# Mutating a nanobody against a MarR-type helix-turn-helix protein

The nanobody covers a mostly helical surface on its target, an HTH marR-type domain-containing protein. Much of this surface lies along the C-terminal helices, where hydrophobic side chains sit among charged ones. Nothing here is measured: structures and outcomes alike are computed predictions.

Target: MEFILQHKSDALLRDSLGVGFGQVQIMQALHRSVPLSQRTVASKLYQTEANVSRQLQLLKKKGLVSITRNRKDKRLRETALTAKGQKVFQKCEKILSAQHKELLKLLDDREVKAFDRAVSHLLKAL

Starting nanobody: EVQLVESGGGLVQAGGSLRLFCAASGFTISDYETAWLRQAPGKRREWVALILIYGDTDYADSVKDRFTISRDNAKNTVSLQMNSLKPEDTAIYFCARLDLFGNPLWGQGTQVTVSS

Folding the sequences together gives this model.
């Protein structure tokens, strides 16, 4: 179920806004955050620095992130969402919320209760 | 914009009561499980209370019978009623929910301070 939903979400996001699901996760980490290093973004998402670096360059080409030098060490790069990136991210959140609601319509009461139990364990571990 | 905003924190005497609110915008809160968590200075964050999609609730042992989580679908909010407060309840309180992919959404938190 999760894997199928990820593929559907990726397709909808790409078709509507030109970004993939993994790119949206990076944008989520940057949303309302101080500028972050690539290492910090990778740590927050449990991803490799190489993958994050590649995705950040793609997002930069789309005008959705900015990458600037750290003031104290100009060899270091920090990333933040641009104004365009903030607006695109907000639209992505609306799409994902609508998909969540549609999924709940497909589940019967027993299935929702099983989903509730699984999510409760995850929430307790935050 | 999709967000959670906590409110209702403040300073209260031990034994007193306080009600926290978690307001959702950009999504329907009843479509999601919602948790309250708290973090005291120098401590790890801990869960406090949960409300599930169908309304079932669960509580950490340390707050059981003193705290009550509830949801108001018309106002799109979740609240935490805190009674018989103790100094050890002093913390920043956060509400959170997960999407289907396990990505959390947090509020900024609201400070609760219980003086002895």
């Amino acid at each position: 179920m999760e894997f199928i939903l990820q593929h559907k979400s990726d397709a909808l996001l790409r078709d509507s806004l030109g970004v993939g699901f993994g790119q949206v996760q990076i944008m989520q980490a940057l949303h309302r955050s101080v500028p972050l290093s690539q290492r910090t973004v990778a740590s927050k998402l449990y991803q490799t620095e190489a993958n994050v670096s590649r995705q950040l360059q793609l997002l930069k080409k789309k005008g959705l992130v900015s990458i600037t030098r750290n003031r104290k060490d100009k060899r270091l790069r920090e990333t933040a969402l641009t104004a365009k990136g903030q607006k695109v991210f907000q639209k992505c959140e609306k799409i994902l919320s609508a998909q969540h609601k549609e999924l709940l319509k497909l589940l019967d009461d027993r299935e929702v209760k099983a989903f509730d139990r699984a999510v409760s364990h995850l929430l307790k571990a935050l | 914009e999709v967000q959670l905003v906590e409110s209702g924190g403040g300073l209260v005497q031990a034994g007193g009561s306080l009600r926290l609110f978690c307001a959702a915008s950009g999504f329907t809160i009843s479509d999601y499980e919602t948790a309250w968590l708290r973090q005291a200075p120098g401590k790890r964050r801990e869960w406090v209370a949960l409300i599930l999609i169908y309304g079932d609730t669960d509580y950490a042992d340390s707050v059981k019978d003193r705290f009550t989580i509830s949801r108001d679908n018309a106002k799109n909010t979740v609240s935490l009623q805190m009674n018989s407060l103790k100094p050890e309840d002093t913390a920043i309180y956060f509400c959170a929910r997960l999407d289907l992919f396990g990505n959390p959404l947090w509020g900024q938190g609201t400070q609760v301070t219980v003086s002895s």

Numbering is sequential along each chain, without an antibody scheme. Each trial modifies the template, the best design so far. Mutated residues always belong to the binder, and the partners they touch belong to the target.

## Trial 1: D58Y+N103I+P104T

In CDR2, Asp58 forms a salt bridge with target Lys124. In CDR3, Asn103 grazes Gln28 and Pro104 rests on Leu126. With these mutations, predicted affinity decreases.

The nanobody docks differently: Tyr58 meets target Lys101, Ile103 meets Leu104 and Leu107, and Thr104 has no stable partner. Losing the contacts near the target's C-terminus may explain the move.

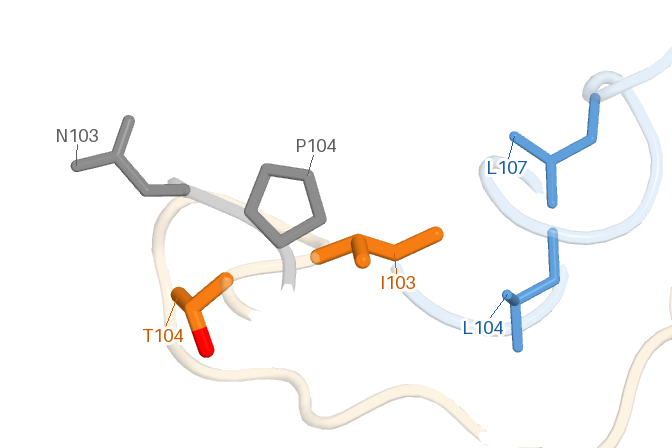
N103I and P104T near target Leu104 and Leu107, with the old binder laid onto the new pose (old side chains gray, new orange, target blue). Throughout, dashed lines are the polar contacts of just the one model drawn; the text follows the consensus of the predictions, so the two can differ.

## Trial 2: L50M+L52M+Y54F

In CDR2, Leu50 touches target Ser120, Leu123 and Lys124, Leu52 touches Asp116, and Tyr54 hydrogen-bonds to Asp109. Edited this way, the nanobody is predicted to bind more strongly and becomes the template.

Phe54 loses the hydrogen bond but still lies against target Asp109, Val112 and Lys113, suggesting the hydroxyl is dispensable. The methionines add no partners, while binder Arg97 gains a possibly helpful salt bridge to Glu93.

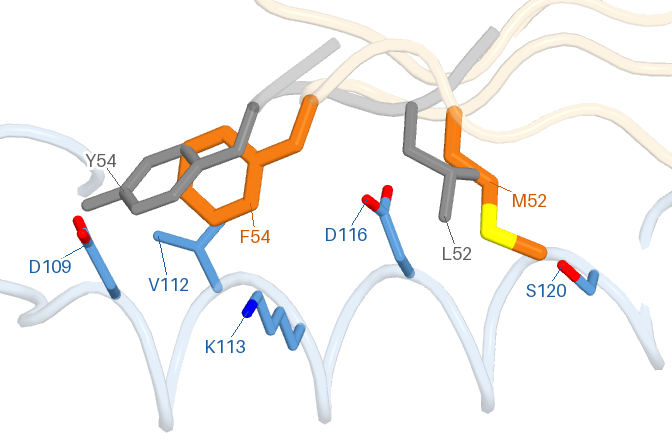
Y54F and L52M with target Asp109, Val112, Lys113 and Asp116.

## Trial 3: Y32L+E33N+D99I

Tyr32 in CDR1 and Asp99 in CDR3 touch target His100. Glu33 hydrogen-bonds to Ser120 and sits near the like-charged Asp116. The variant shows far poorer predicted binding.

No reliable docking emerges, so the loss cannot be traced to individual contacts.

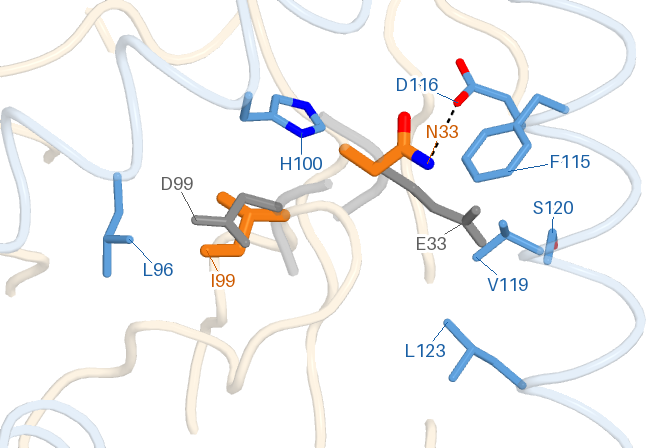
E33N and D99I with target His100, Asp116 and Ser120.

## Trial 4: M50L+L98Y+L100F+F101G

Met50 touches target Ser120 and Lys124. In CDR3, Leu98 contacts Val119, Leu122 and Leu123; Leu100 contacts His100, Leu103, Leu104 and Phe115; and Phe101 covers a patch including Phe21 and Leu96. With these mutations, affinity is expected to increase, and the variant becomes the template.

Phe100 additionally reaches target Leu107 and Val112, plausibly filling this hydrophobic patch more fully. Tyr98 keeps Val119 and Leu123, Leu50 keeps Ser120, and Gly101 makes little contact. No single mutation can take the credit.

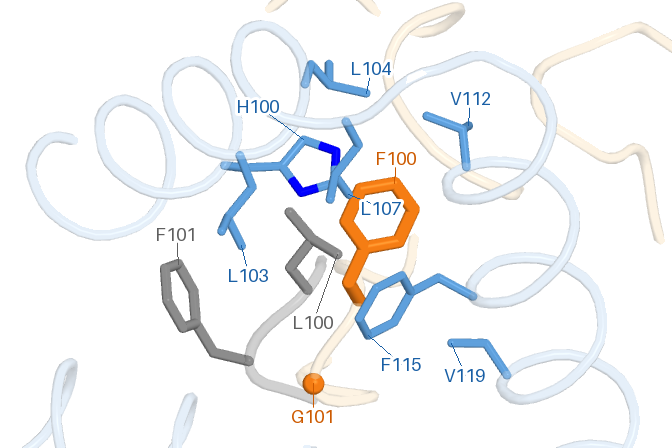
L100F and F101G with target His100, Leu103, Leu104, Leu107, Val112 and Phe115.

## Trial 5: Y32D+R97D+D99E+P104R

Tyr32 and Asp99 touch target His100, Arg97 pairs with Glu93, and Pro104's backbone hydrogen-bonds to Gln28. So edited, the nanobody is predicted to bind much less strongly.

Its placement becomes uncertain. Reversing the charge opposite target Glu93 is one possible cause.

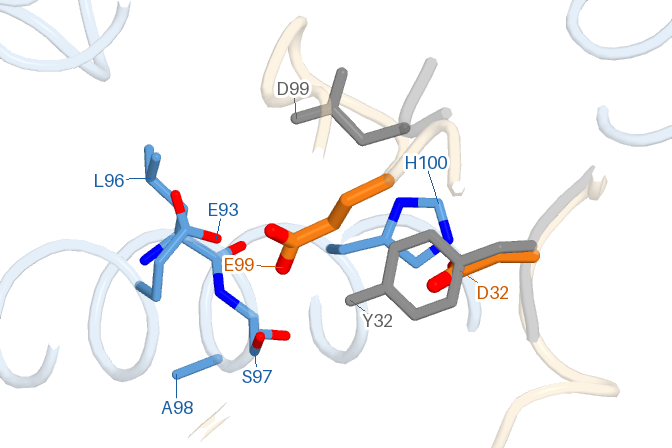
D99E and Y32D, laid onto the earlier pose, near target Glu93, Ser97 and His100.

## Trial 6: D31E+M52L+D99N+P104I

Asp31 in CDR1 contacts target His100 and Leu104, Met52 touches Asp116, Asp99 touches His100, and Pro104 bonds to Gln28. This variant shows better predicted binding and becomes the template.

The longer Glu31 forms a salt bridge with target Lys101, and Asn99 hydrogen-bonds to the Leu96 backbone. Leu52 adds Ser120, and Ile104 settles against Leu126. Greater reach, an amide donor and hydrophobic packing may all contribute.

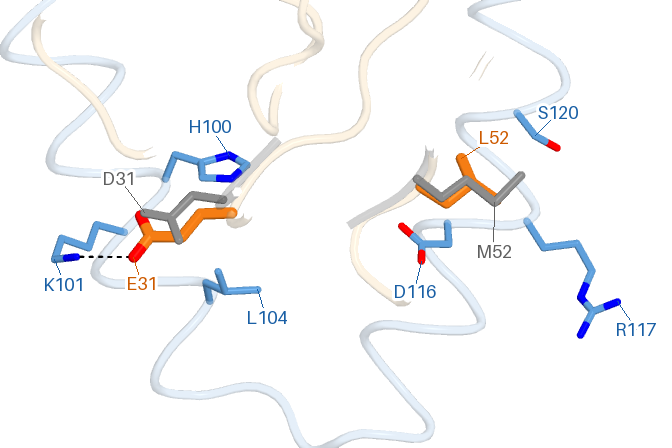
D31E and M52L with target His100, Lys101, Asp116 and Ser120.

## Trial 7: I53M+N99F+F100L+I104L

Ile53 in CDR2 touches target Val112, Asn99 bonds to Leu96, Phe100 fills the hydrophobic patch, and Ile104 touches Leu126. With these mutations, predicted affinity falls sharply.

Met53 keeps its partners, but Phe99 loses the hydrogen bond, Leu100 retains only target Phe115, and binder Leu104 leaves Leu126. A loosened CDR3 is the likely cost.

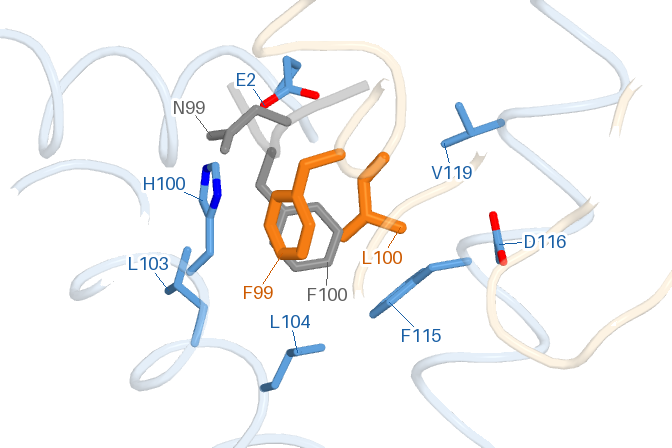
F100L and N99F near target His100, Leu104 and Phe115, with the old binder laid onto the new pose.

## Trial 8: Y98W+N99T+F100S

Tyr98 hydrogen-bonds to target Glu2 and Asn99 to Leu96, while Phe100 occupies the hydrophobic patch. The edited nanobody is expected to bind far less strongly.

The pose changes, bringing Trp98 to target His100 and Leu104, Thr99 to His100, and Ser100 to Gln28. Serine may be too small to hold the original site.

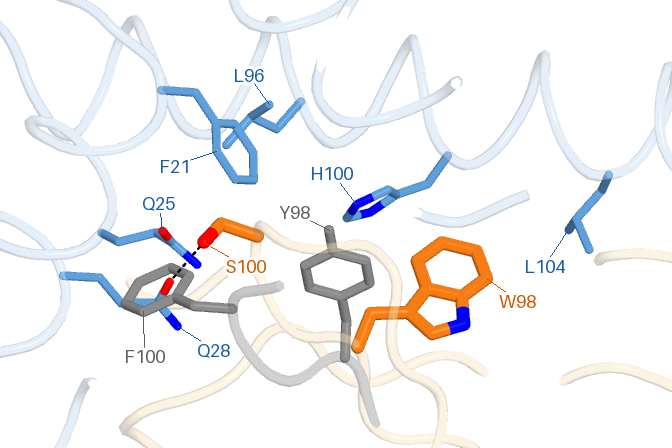
F100S and Y98W near target Gln28, His100 and Leu104, with the old binder laid onto the new pose.

## Trial 9: F27Y+F54W+F100Y+G102L

Phe27 grazes target Ser97, and Gly102 brushes Glu2 and Phe21. Phe54 lies against Asp109, Val112 and Lys113, and Phe100 sits in the hydrophobic patch. The variant shows much poorer modelled binding.

It finds no dependable pose. Every mutation adds bulk, so crowding is conceivable but unconfirmed.

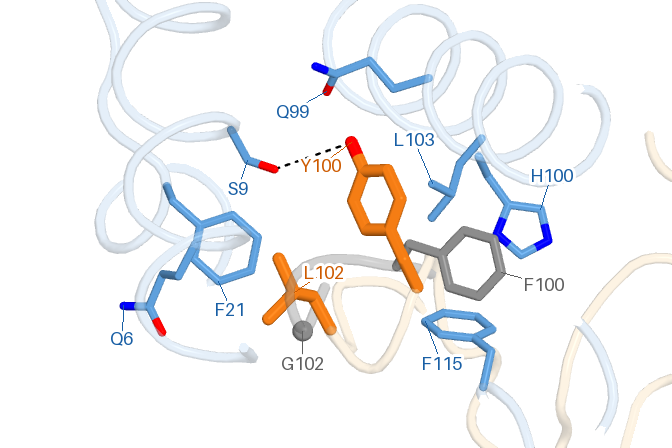
F100Y and G102L with target Phe21, His100, Leu103 and Phe115.

## Trial 10: E31P+L52V+F54Y+I104L

Glu31 pairs with target Lys101, Leu52 touches Asp116 and Ser120, Phe54 lies against Asp109, and Ile104 touches Leu126. With these mutations, affinity is predicted to decrease.

Pro31 loses the salt bridge and Val52 loses target Ser120. These losses may outweigh Tyr54's restored hydrogen bond to Asp109. Binder Leu104 keeps Leu126.

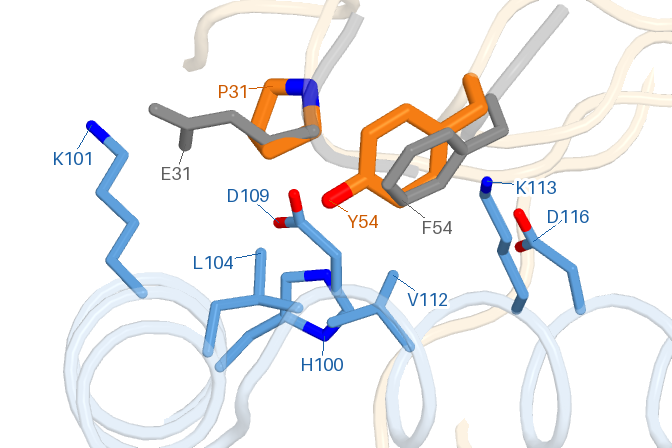
F54Y and E31P with target His100, Lys101, Asp109 and Val112.

## Trial 11: Y98F+F100R+I104L

Tyr98 bonds to target Glu2, Phe100 fills the hydrophobic patch, and Ile104 touches Leu126. Thus mutated, the nanobody is predicted to bind much more weakly.

Phe98 lacks the bonding hydroxyl, and Arg100 loses target Leu104 and Leu107, although the Leu126 contact survives. A charge among these nonpolar residues is probably costly.

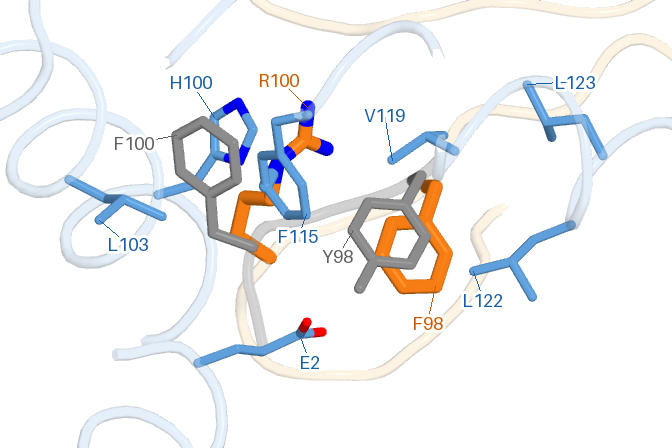
F100R and Y98F with target Glu2, His100, Leu103, Phe115 and Val119.

## Trial 12: E33Y+L52K+R97Y

Glu33 and Leu52 both touch target Asp116. Arg97 pairs with Glu93 and hydrogen-bonds to Ser97. The variant shows far poorer computed binding.

Tyr33 gains hydrogen bonds to target Val112 and Asp116, while Lys52 touches Asp116 without a salt bridge. Tyr97 only skims Glu93, and losing arginine's polar contacts may be the larger effect.

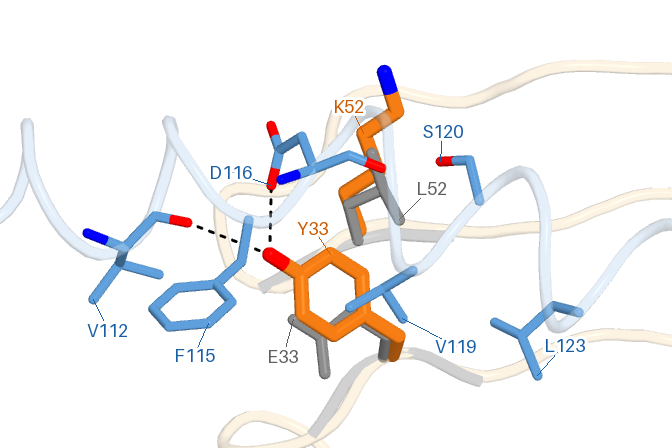
E33Y and L52K with target Val112, Phe115, Asp116 and Val119.

## Trial 13: L50R+I53T+D58E

Leu50 touches target Ser120, Leu123 and Lys124, Ile53 contacts Val112 and Asp116, and Asp58 pairs with Lys124. With these mutations, expected affinity drops steeply.

Arg50 and Glu58 hydrogen-bond to target Ser120, and the Lys124 salt bridge persists, but Thr53 nearly disengages. The new polar contacts apparently cannot replace CDR2's hydrophobic packing.

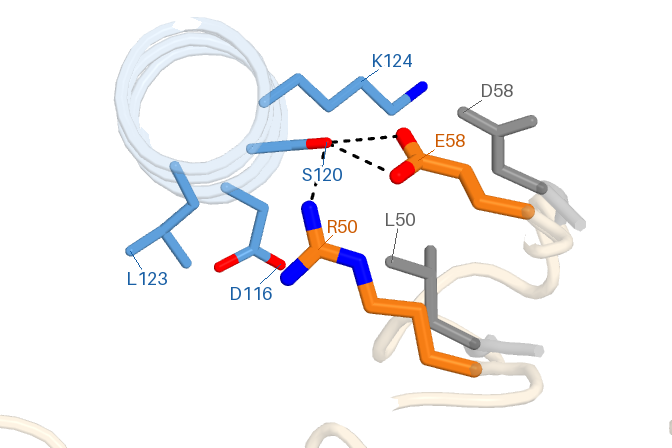
L50R and D58E with target Ser120, Leu123 and Lys124.

## Trial 14: F54R+A96M+F100Q+N103Y

Phe54 lies against target Asp109, Ala96 grazes Leu126, Phe100 fills the hydrophobic patch, and Asn103 contacts Phe21, Glu93 and Leu96. The edited nanobody is predicted to bind about as strongly, so the template stays.

Arg54 forms a salt bridge with target Asp109, Met96 has no lasting contact, and Gln100 keeps His100 and Leu103. Tyr103 spreads onto Val24, Gln25 and Gln28. The gains may offset the lost ring at binder position 100, or glutamine may simply be tolerated there.

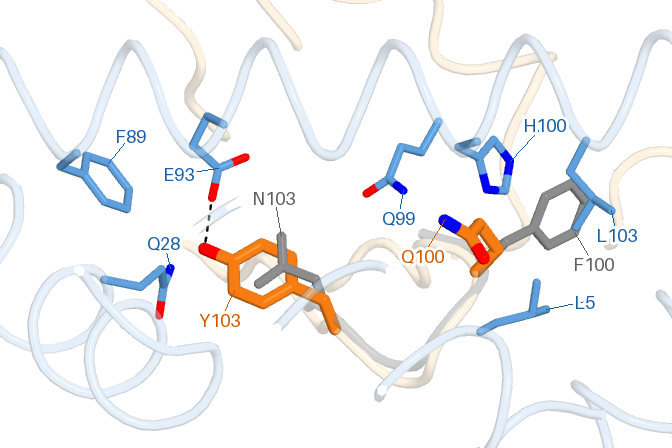
F100Q and N103Y with target Gln28, Glu93, His100 and Leu103.

## Trial 15: F54L+Y98L+F100L

Phe54 touches target Asp109, Val112 and Lys113, Tyr98 bonds to Glu2, and Phe100 spans the hydrophobic patch. The variant shows poorer predicted binding.

Leu54 loses target Asp109, Leu98 loses Glu2, and Leu100 loses Leu104 and Leu107. The leucines seem to preserve the central packing but lack the rings' reach.

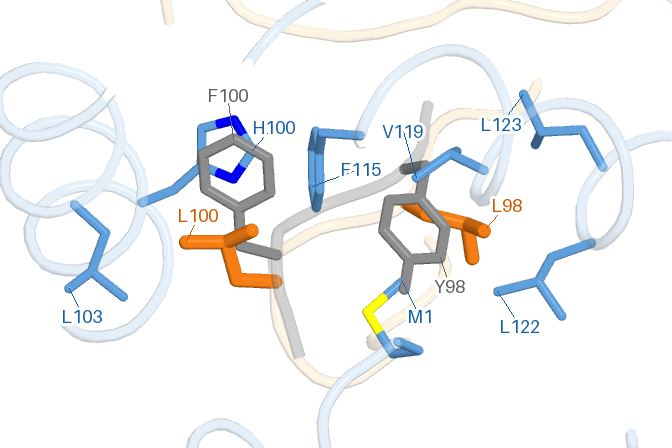
F100L and Y98L with target His100, Leu103, Phe115, Val119 and Leu122.

## Trial 16: Y32Q+E33R+I53F+F54R

Tyr32 touches target His100, Glu33 sits beside Asp116, and Ile53 and Phe54 share Val112. With these mutations, modelled affinity decreases greatly.

Arg33 and Arg54 form salt bridges with target Asp116 and Asp109 respectively, while Gln32 and Phe53 contact His100. Binder Glu31 loses its salt bridge, but the contacts do not readily explain so large a drop.

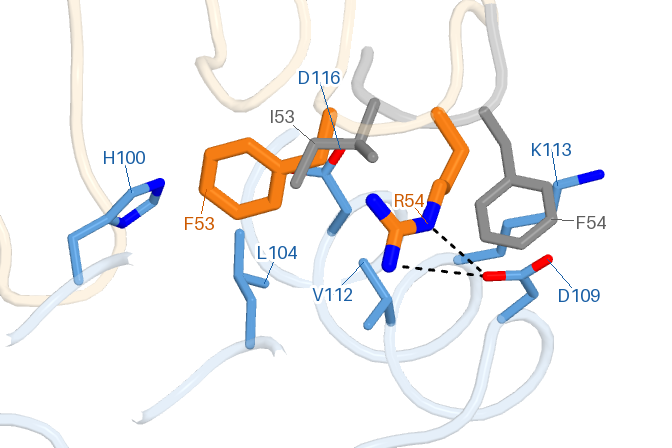
F54R and I53F with target His100, Asp109, Val112 and Asp116.

## Trial 17: F27R+Y32F+D58S+L105F

Phe27 grazes target Ser97, Tyr32 touches His100, Asp58 pairs with Lys124, and Leu105 in CDR3 touches Gln28. So edited, the nanobody is expected to bind far more weakly.

Phe32 and Phe105 gain partners, but Arg27 has no stable one and Ser58 loses the salt bridge. Binder Val2 also leaves target Gln90, Glu93 and Lys94, suggesting that both ends of the interface loosen.

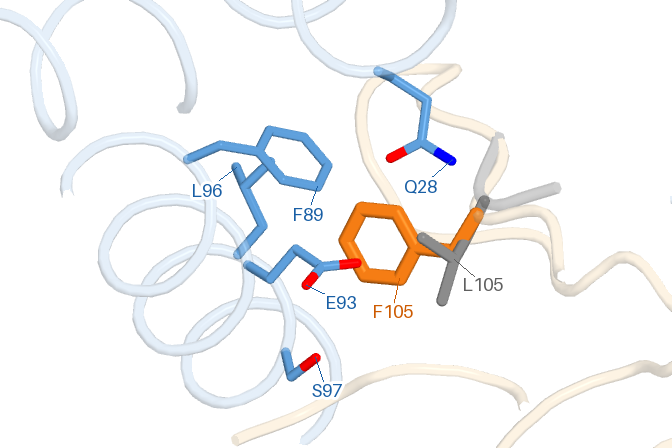
L105F with target Gln28, Glu93 and Leu96.

## Trial 18: T34I+I53L+R97H+G102Q

Thr34 in CDR1 grazes target Leu123, Ile53 touches Val112, Arg97 bonds to Glu93 and Ser97, and Gly102 brushes Glu2 and Phe21. The variant shows much poorer predicted binding.

Leu53 adds target Phe115, Gln102 hydrogen-bonds to Glu2, and Ile34 has no consistent partner. His97 loses both of arginine's bonds, a plausible cause that fits trials 5 and 12.

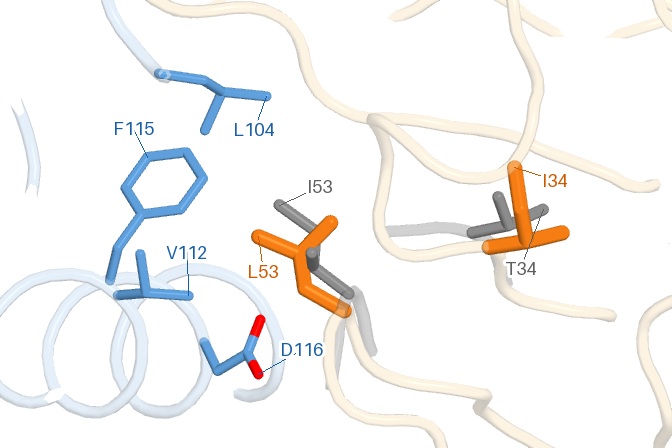
I53L and T34I with target Leu104, Val112, Phe115 and Asp116.

## The resulting design

The best design comes from trial 6: EVQLVESGGGLVQAGGSLRLFCAASGFTISEYETAWLRQAPGKRREWVALILIFGDTDYADSVKDRFTISRDNAKNTVSLQMNSLKPEDTAIYFCARYNFGGNILWGQGTQVTVSS

It carries D31E+Y54F+L98Y+D99N+L100F+F101G+P104I, with positions 50 and 52 back at leucine. Its predicted binding is far better than the starting nanobody's, and its interface is modelled with moderate confidence.

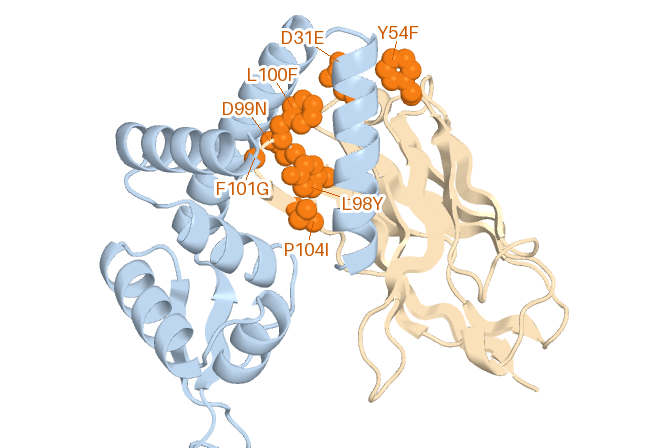
The final complex, with the target pale blue, the binder pale orange and side chains that differ from the start as orange spheres.

## What this target wants from a binder

Every trial combines mutations, so preferences at single positions are inferences.

In CDR3, the predictions favor Arg97 opposite target Glu93, Tyr98 reaching Glu2 and Val119, Asn99 bonding to the Leu96 backbone, and Ile104 against Leu126. Binder Phe100, followed by a small Gly101, suits the patch formed by target His100, Leu103, Leu104, Leu107 and Phe115. Among its replacements, only glutamine appears in a variant that matches the final template.

In CDR1 and CDR2, they favor acidic Glu31 and Asp58 facing target Lys101 and Lys124, and Tyr32 against His100. Hydrophobic Leu50, Leu52, Ile53 and Phe54 line the target's last helix, although arginine at binder position 54 may be tolerable.

The predictions disfavor combinations that replace binder Tyr32, Ile53 or Arg97, or that put a very small or charged residue at position 100. They also argue against chasing charge pairs alone: every variant replacing binder Glu33 fares far worse, even though that residue sits beside target Asp116.